Substitutions in a minibinder against a DUF493 domain-containing protein

The target is a DUF493 domain-containing protein from Acidobacteriota.

Target sequence: MTTCPRPEQTFPQRVPFKIIGRGADMDPAAMAALIQTHLGPQPEADRAHGTAAKGAYTSYTFWVTLPHADAEAPLRAALQGLPGVVMQL

Starting binder, 75 residues: SEEEKALLKSDSIDEAIIRRLVEFFSKNRENVEEILMLGFLSSPRKVRRRIFKRLMEELPGLRETIERAEAELNR

This is the structural model for those sequences.
């Protein structure tokens, strides 16, 4: 290979997913279920989520363990389709 | 260098975030400060500065609101 690609990422990798949307329409249990469906059981310490709110908006923060690089995009697409979700960081 | 590669990777992630924020705020001018504060509450100050600068360039009508959100986050 004549060119070096980006640095190799290490997996499994624990990363935060911050999911923002209308608090009245979102359900964090549905988010946790999608995470489990896509990634399997998460470590017990990471099954809870963080919550913050400002006005009509709420953010949920889930720490997820990605088994490989290809796991992230399908999960974020599924999460984006849940009711009330506006943005992810 | 590894730092330069990390910065290039960070810029690519930034662009995806910026594009999503610009699209949302182009259609929804209410609650901009709330959404920015929730989205960047735990972000490092350098990351917020980089992204908010780009947001103000893309959305000049929201400059004061974005600056206010950044000031609150920096306290």
């Amino acid at each position: 290979m004549t060119t070096c690609p980006r640095p190799e990422q290490t997996f499994p990798q624990r990363v935060p997913f911050k999911i923002i949307g209308r608090g009245a329409d979102m359900d964090p249990a549905a988010m946790a279920a999608l995470i489990q469906t896509h990634l399997g059981p998460q470590p017990e310490a990471d099954r809870a989520h963080g919550t913050a709110a400002k006005g009509a908006y709420t953010s949920y923060t889930f720490w997820v363990t990605l088994p490989h690089a290809d796991a992230e995009a399908p999960l974020r697409a599924a999460l984006q389709g849940l009711p009330g979700v506006v943005m992810q960081l | 260098s590894e730092e330069e590669k990390a910065l290039l990777k960070s810029d690519s992630i930034d662009e995806a975030i910026i594009r999503r924020l610009v699209e949302f705020f182009s259609k929804n001018r209410e609650n901009v400060e709330e959404i920015l504060m929730l989205g960047f509450l735990s972000s490092p100050r350098k990351v917020r500065r980089r992204i908010f600068k780009r947001l103000m360039e893309e959305l000049p009508g929201l400059r004061e609101t974005i600056e206010r959100a950044e000031a609150e986050l920096n306290r």

All structures and outcomes below are computed predictions about the binding interface, not measurements.

Step 1 makes the substitution G39→E in the binder's third helix, and it is predicted to weaken binding. The glycine only grazes target K18, I20 and L89, and with glutamate the model cannot place the binder reliably. There may be too little room here for a charged side chain, although the uncertain structure cannot confirm this. The starting design remains the baseline.

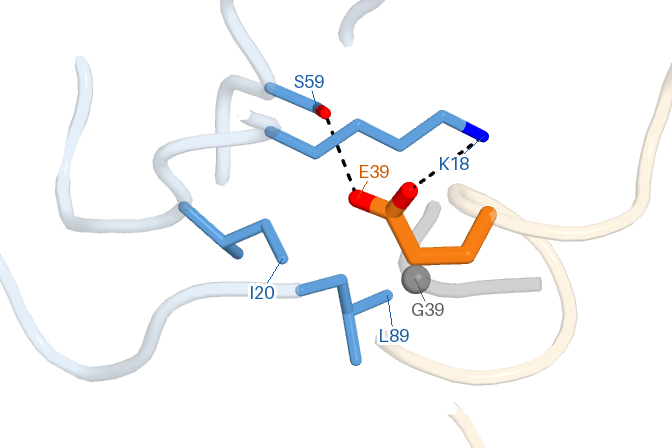
Binder G39→E beside target K18, I20, S59 and L89, with the old residue in gray, the new one in orange and target residues in blue. Only one of the repeated predictions is pictured each time, with dashes for its possible hydrogen bonds; only those that persist from model to model count as bonds in the text.

Step 2, K5→E/M37→I, is predicted to be helpful. Binder position 5, in the first helix, has no lasting contact with the target in either form. In the third helix, M37 lies against target K54, whereas the shorter isoleucine hardly reaches it. These contacts do not explain the gain. Both substitutions enter the baseline.

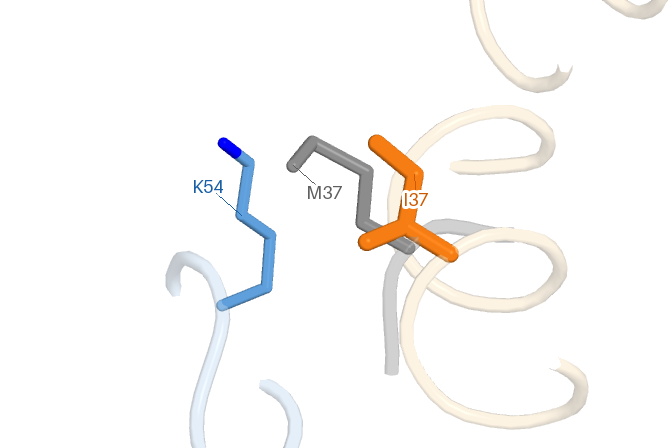
Binder M37→I beside target K54.

Step 3 tries E2→Q/L38→Y, and the variant is far less likely to bind, by the model. Binder E2 makes no regular contact, but L38, in the third helix, nestles among target A52, A53, K54, Y57 and T58. No dependable arrangement emerges for the variant. A tyrosine ring may be too bulky for that spot, though its effect is not isolated. The baseline stays.

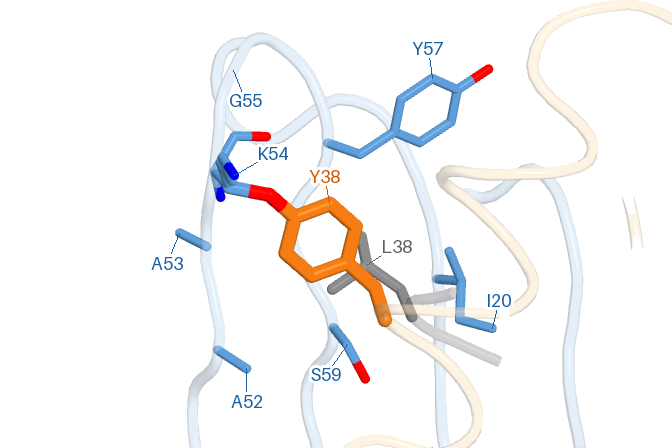
Binder L38→Y with target I20, A52, A53, K54, G55, Y57 and S59.

In step 4, L38→A alone is predicted to strengthen binding. Of leucine's partners, alanine keeps only target Y57, but its neighbors gain contacts: binder E34 with target Y57, binder I37 with target K54, and binder L41 with target A52. A smaller side chain probably lets the whole helix settle against the target's strands. This variant becomes the baseline.

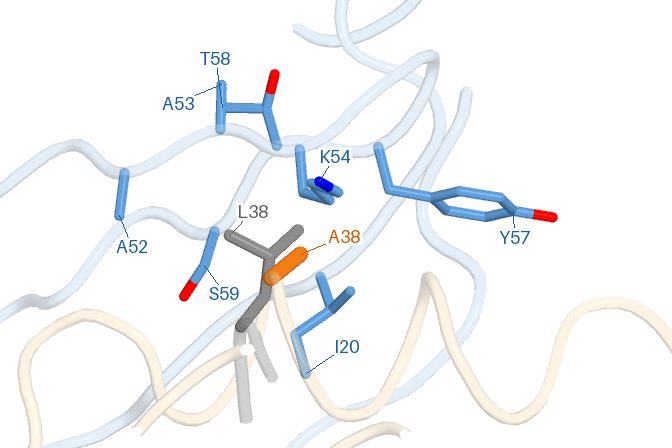
Binder L38→A with target I20, A52, A53, K54, Y57, T58 and S59.

Step 5, E3→Y/N31→D, is predicted to diminish binding. In the binder's first helix, Y3 reaches target Q80, where glutamate had no steady partner. At binder loop position 31, aspartate rests on target Y57 and hydrogen bonds to it, just as asparagine does. The binder shifts, and its A38 gains a backbone hydrogen bond to target S59. The contacts offer no clear reason for the decline, and neither substitution is kept.

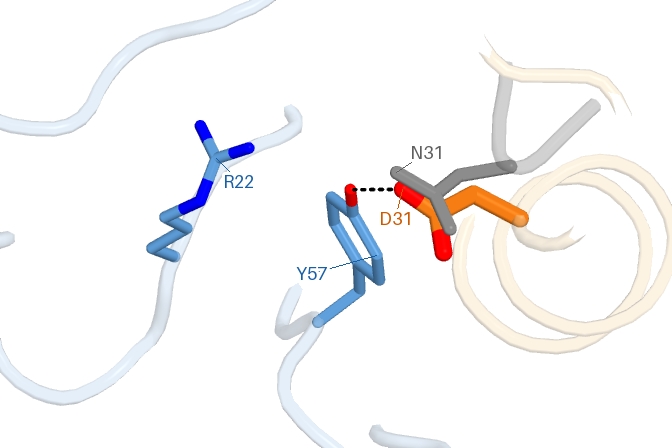
Binder N31→D near target R22 and Y57.

With R20→E/G39→M in step 6, the binder is predicted to bind more weakly. Its R20, in the second helix, forms a salt bridge with target E72, despite lying near the positive target R76. Glutamate gives up that bridge and meets target M1 and the backbone of T2 instead. Binder M39 lies against target I20, M87 and L89, with a backbone hydrogen bond to K18. The binder moves, however, taking its E34 off target Y57 and its F40 off target L89. Either charge reversal or added bulk could be responsible, and the baseline is unchanged.

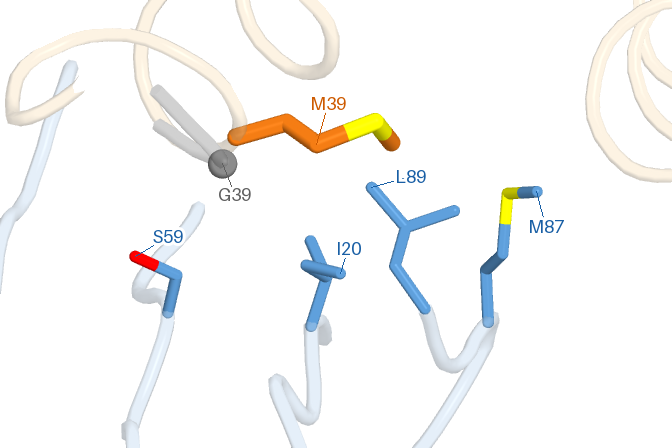
Binder G39→M with target I20, S59, M87 and L89.

Step 7, K9→Y/L41→G, is predicted to boost binding greatly. In a binder loop, K9 has no stable partner, while tyrosine lies against target P16 and W63, whose rings suit an aromatic neighbor. In the third helix, glycine gives up leucine's contacts with target A52 and A53, only brushing A52. Binder L8, I13 and R20 gain contacts with target W63, P16 and L89 respectively, while binder L21 leaves target M87. The tyrosine plausibly anchors a new patch, though the glycine may also contribute. Both join the baseline.

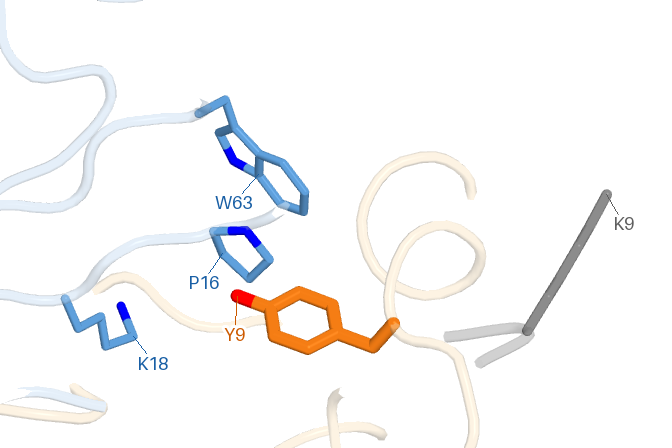
Binder K9→Y with target P16, K18 and W63, the old binder overlaid on the new pose.

Step 8, Y9→E/G39→Q, is predicted to be very harmful. Glutamate loses the tyrosine's hold on target P16 and W63. Glutamine reaches target I20 and L89 but lacks the backbone hydrogen bond that G39 now makes to target K18. Although binder L21 regains target M87, binder I13 leaves target P16, binder E34 leaves target Y57, and binder A38 loses its backbone hydrogen bond to target S59. Both patches appear disturbed, and the pair is dropped.

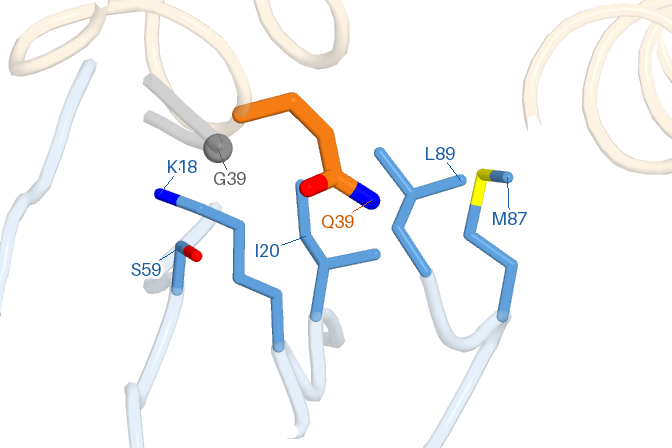
Binder G39→Q with target K18, I20, S59, M87 and L89.

Step 9 makes the single substitution A38→V, which is predicted to weaken binding. Alanine here touches target A53, Y57 and T58. Valine touches target I20, A52, A53, K54, Y57 and S59, and retains the backbone hydrogen bond to S59. As with leucine, wider contact does not make a better design. Alanine's small size and preference for helices probably suit this close approach, and it stays in the baseline.

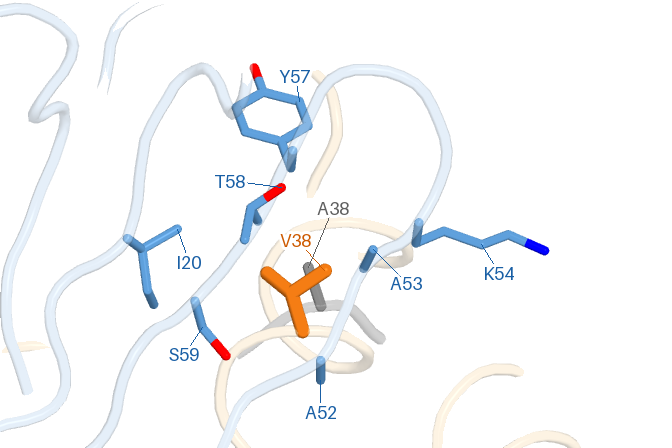
Binder A38→V with target I20, A52, A53, K54, Y57, T58 and S59.

In step 10, L21→R/G39→L is predicted to diminish binding sharply. Arginine, in the second helix, keeps leucine's contact with target L89 and adds M87. Binder L39 retains the backbone hydrogen bond to target K18 and presses on target K18, I20 and L89. The binder shifts, bringing its F25 to target M87 and its I35 to target I20. Meanwhile its Y9 leaves target W63, its I13 leaves target P16, and its R20 loses the salt bridge to target E72. Bulk at position 39 may force this move, though the arginine could share the blame. The baseline holds.

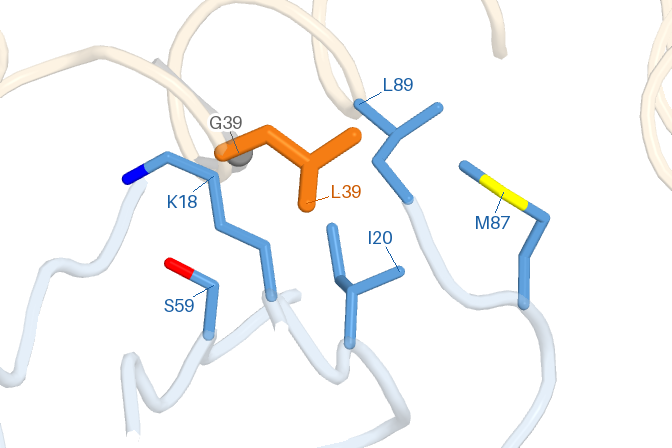
Binder G39→L with target K18, I20, S59, M87 and L89.

Step 11, Y9→R/F24→R, gives a variant predicted to bind much more weakly. Like lysine and glutamate, arginine at position 9 finds no lasting partner, and binder L8 also loses target W63. In the second helix, F24 covers target V86 and M87, while arginine keeps M87 and hydrogen bonds to the V86 backbone. Binder L21 gains target M87, but binder S43 loses a hydrogen bond to target K18. Trading aromatic rings for charges probably suits these nonpolar surfaces poorly. Neither substitution is kept.

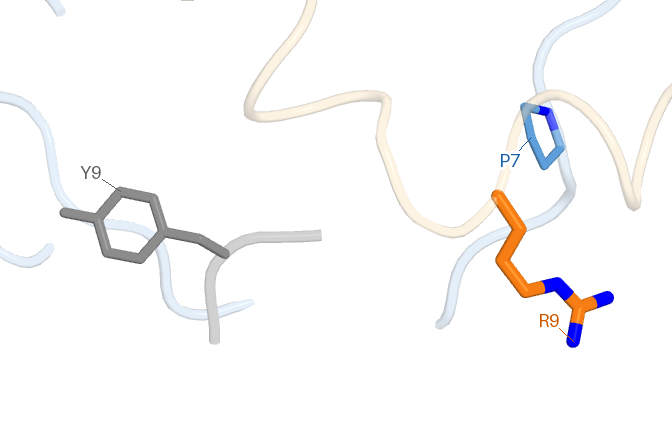
Binder Y9→R with target P7, the old binder overlaid on the new pose.

Step 12, L8→F/S42→T, leaves the design less likely to bind, by the model. Phenylalanine in the first helix keeps target W63 and adds R14. Binder loop residue S42 rests on target G50, whereas threonine hydrogen bonds to target K18 and T61. Binder E5 gains a salt bridge to target K18, and binder L21 reaches target M87. These gains seem to be outweighed as binder Y9, I13 and R20 part from target W63, P16 and E72 respectively. The baseline stays as it is.

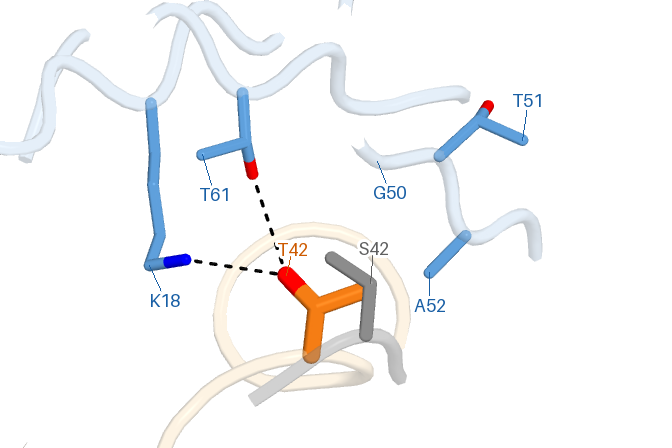
Binder S42→T with target K18, G50, T51, A52 and T61.

Step 13 introduces I13→D/E34→D, which is predicted to be harmful. Binder I13, in the second helix, sits on target V15 and P16, a nonpolar surface that aspartate does not engage. In the third helix, shortening E34 preserves contact with target K54 but loses Y57. Binder Y9 also slips off target W63, while binder L21 gains target M87. Lost packing at either substituted site could account for the result, and both substitutions are set aside.

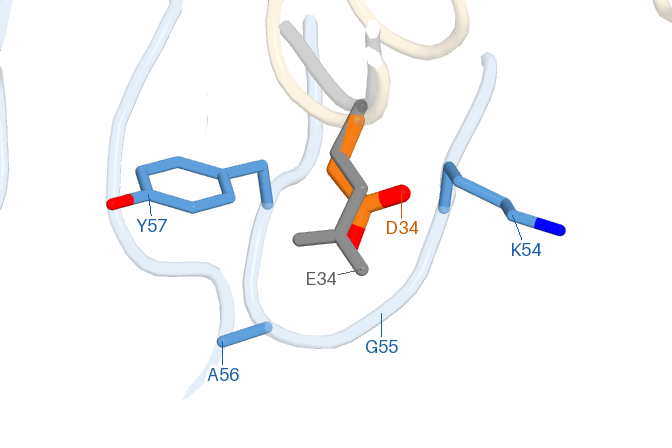
Binder E34→D with target K54, G55, A56 and Y57.

In step 14, E5→I/E34→Y is predicted to weaken binding. Binder E5 only skims target W63, and isoleucine makes no consistent contact. Tyrosine at position 34 keeps target K54 and Y57 and adds G55, but binder Y9 loses target W63. That loss may matter, as may removing a negative charge beside target K54. The baseline is retained.

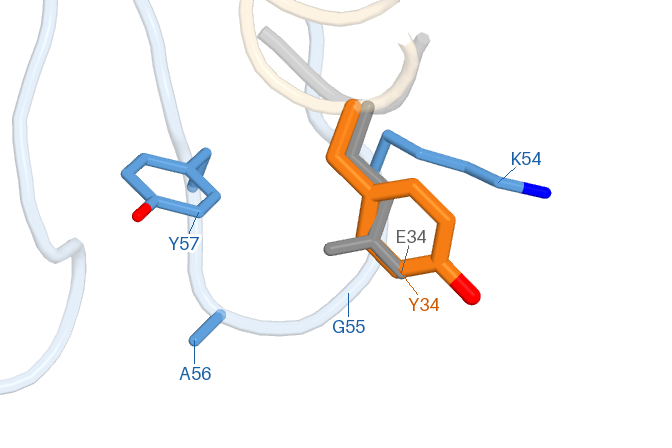
Binder E34→Y with target K54, G55, A56 and Y57.

With I17→H/F40→L in step 15, the design is predicted to bind more tightly. Histidine, in the second helix, keeps isoleucine's contact with target L89 and adds K18. In the third helix, leucine only just reaches target L89, on which F40 rested. Binder Y9 now lies against target K18 and hydrogen bonds to it, and binder L21 regains target M87. A better fit around that lysine may explain the gain, but neither substitution is tested alone. Both enter the baseline.

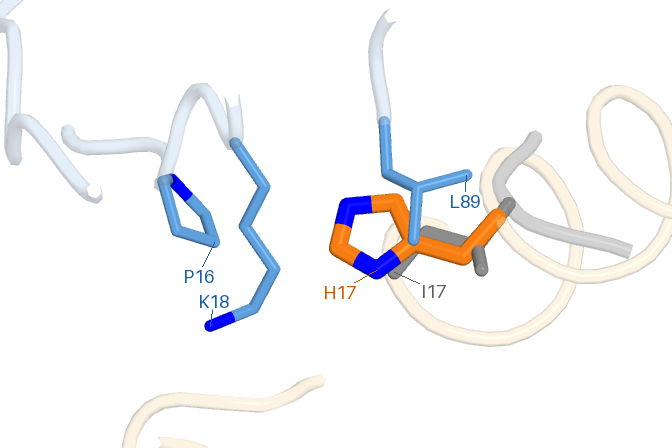
Binder I17→H with target P16, K18 and L89.

Step 16, I35→W/G39→N, makes the design far less likely to bind, by the model. In the baseline's third helix, I35 leans on target Y57 and G39 lightly touches target K18, I20 and S59. The variant has no trustworthy placement, so its contacts cannot be read. Enlarging both residues may crowd this face of the helix. The pair is not carried forward.

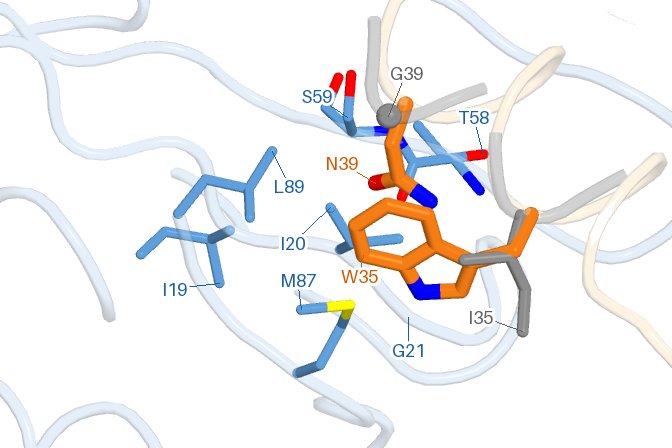
Binder I35→W/G39→N overlaid on the earlier design's pose, with target I19, I20, G21, T58, S59, M87 and L89.

The best design of the series is the baseline from step 15, which carries K5→E/K9→Y/I17→H/M37→I/L38→A/F40→L/L41→G. It is predicted to bind much more tightly than the start, and the model is confident in its interface.

Final sequence: SEEEEALLYSDSIDEAHIRRLVEFFSKNRENVEEILIAGLGSSPRKVRRRIFKRLMEELPGLRETIERAEAELNR

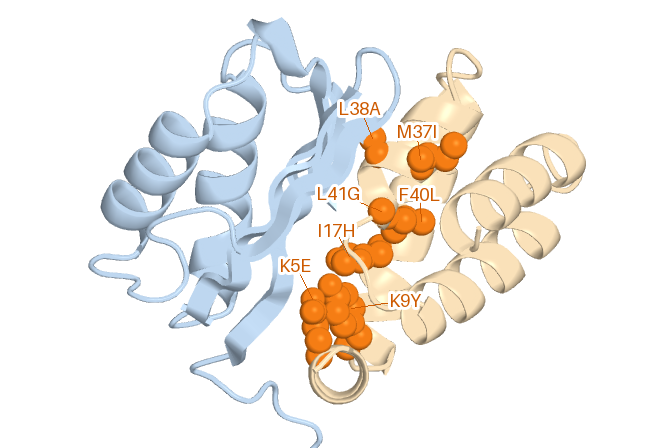
The whole final complex, with the target in pale blue, the binder in pale orange and side chains that differ from the start as orange spheres.

For this target, the predictions favor a binder whose third helix presents small residues to the target's strands. Alanine at binder position 38 has the clearest support, outranking both leucine and valine in single substitutions. It fits against target A53, Y57 and T58, with a backbone hydrogen bond to S59. Glycine is favored at binder position 39, where every replacement tried comes with a poorer prediction, although only glutamate is tested alone. Around them, binder N31, E34 and I35 gather on target Y57, and binder E34 and I37 meet target K54, which also forms a salt bridge with the binder's own E72.

The predictions also favor aromatic and nonpolar side chains on two further patches, though this evidence comes from paired substitutions. Binder L8, Y9 and I13 cover target V15, P16 and W63, while binder L21 and F24 cover target V86, M87 and L89. Polar groups complete the fit: binder Y9, S42 and S43 hydrogen bond to target K18, with binder H17 alongside, and binder R20 supplies a positive partner for target E72.

By the model, the things to avoid are added bulk at binder positions 38 and 39, charges in place of binder Y9, I13 or F24, and substitutions that add local contacts while pulling the rest of the binder away from its partners.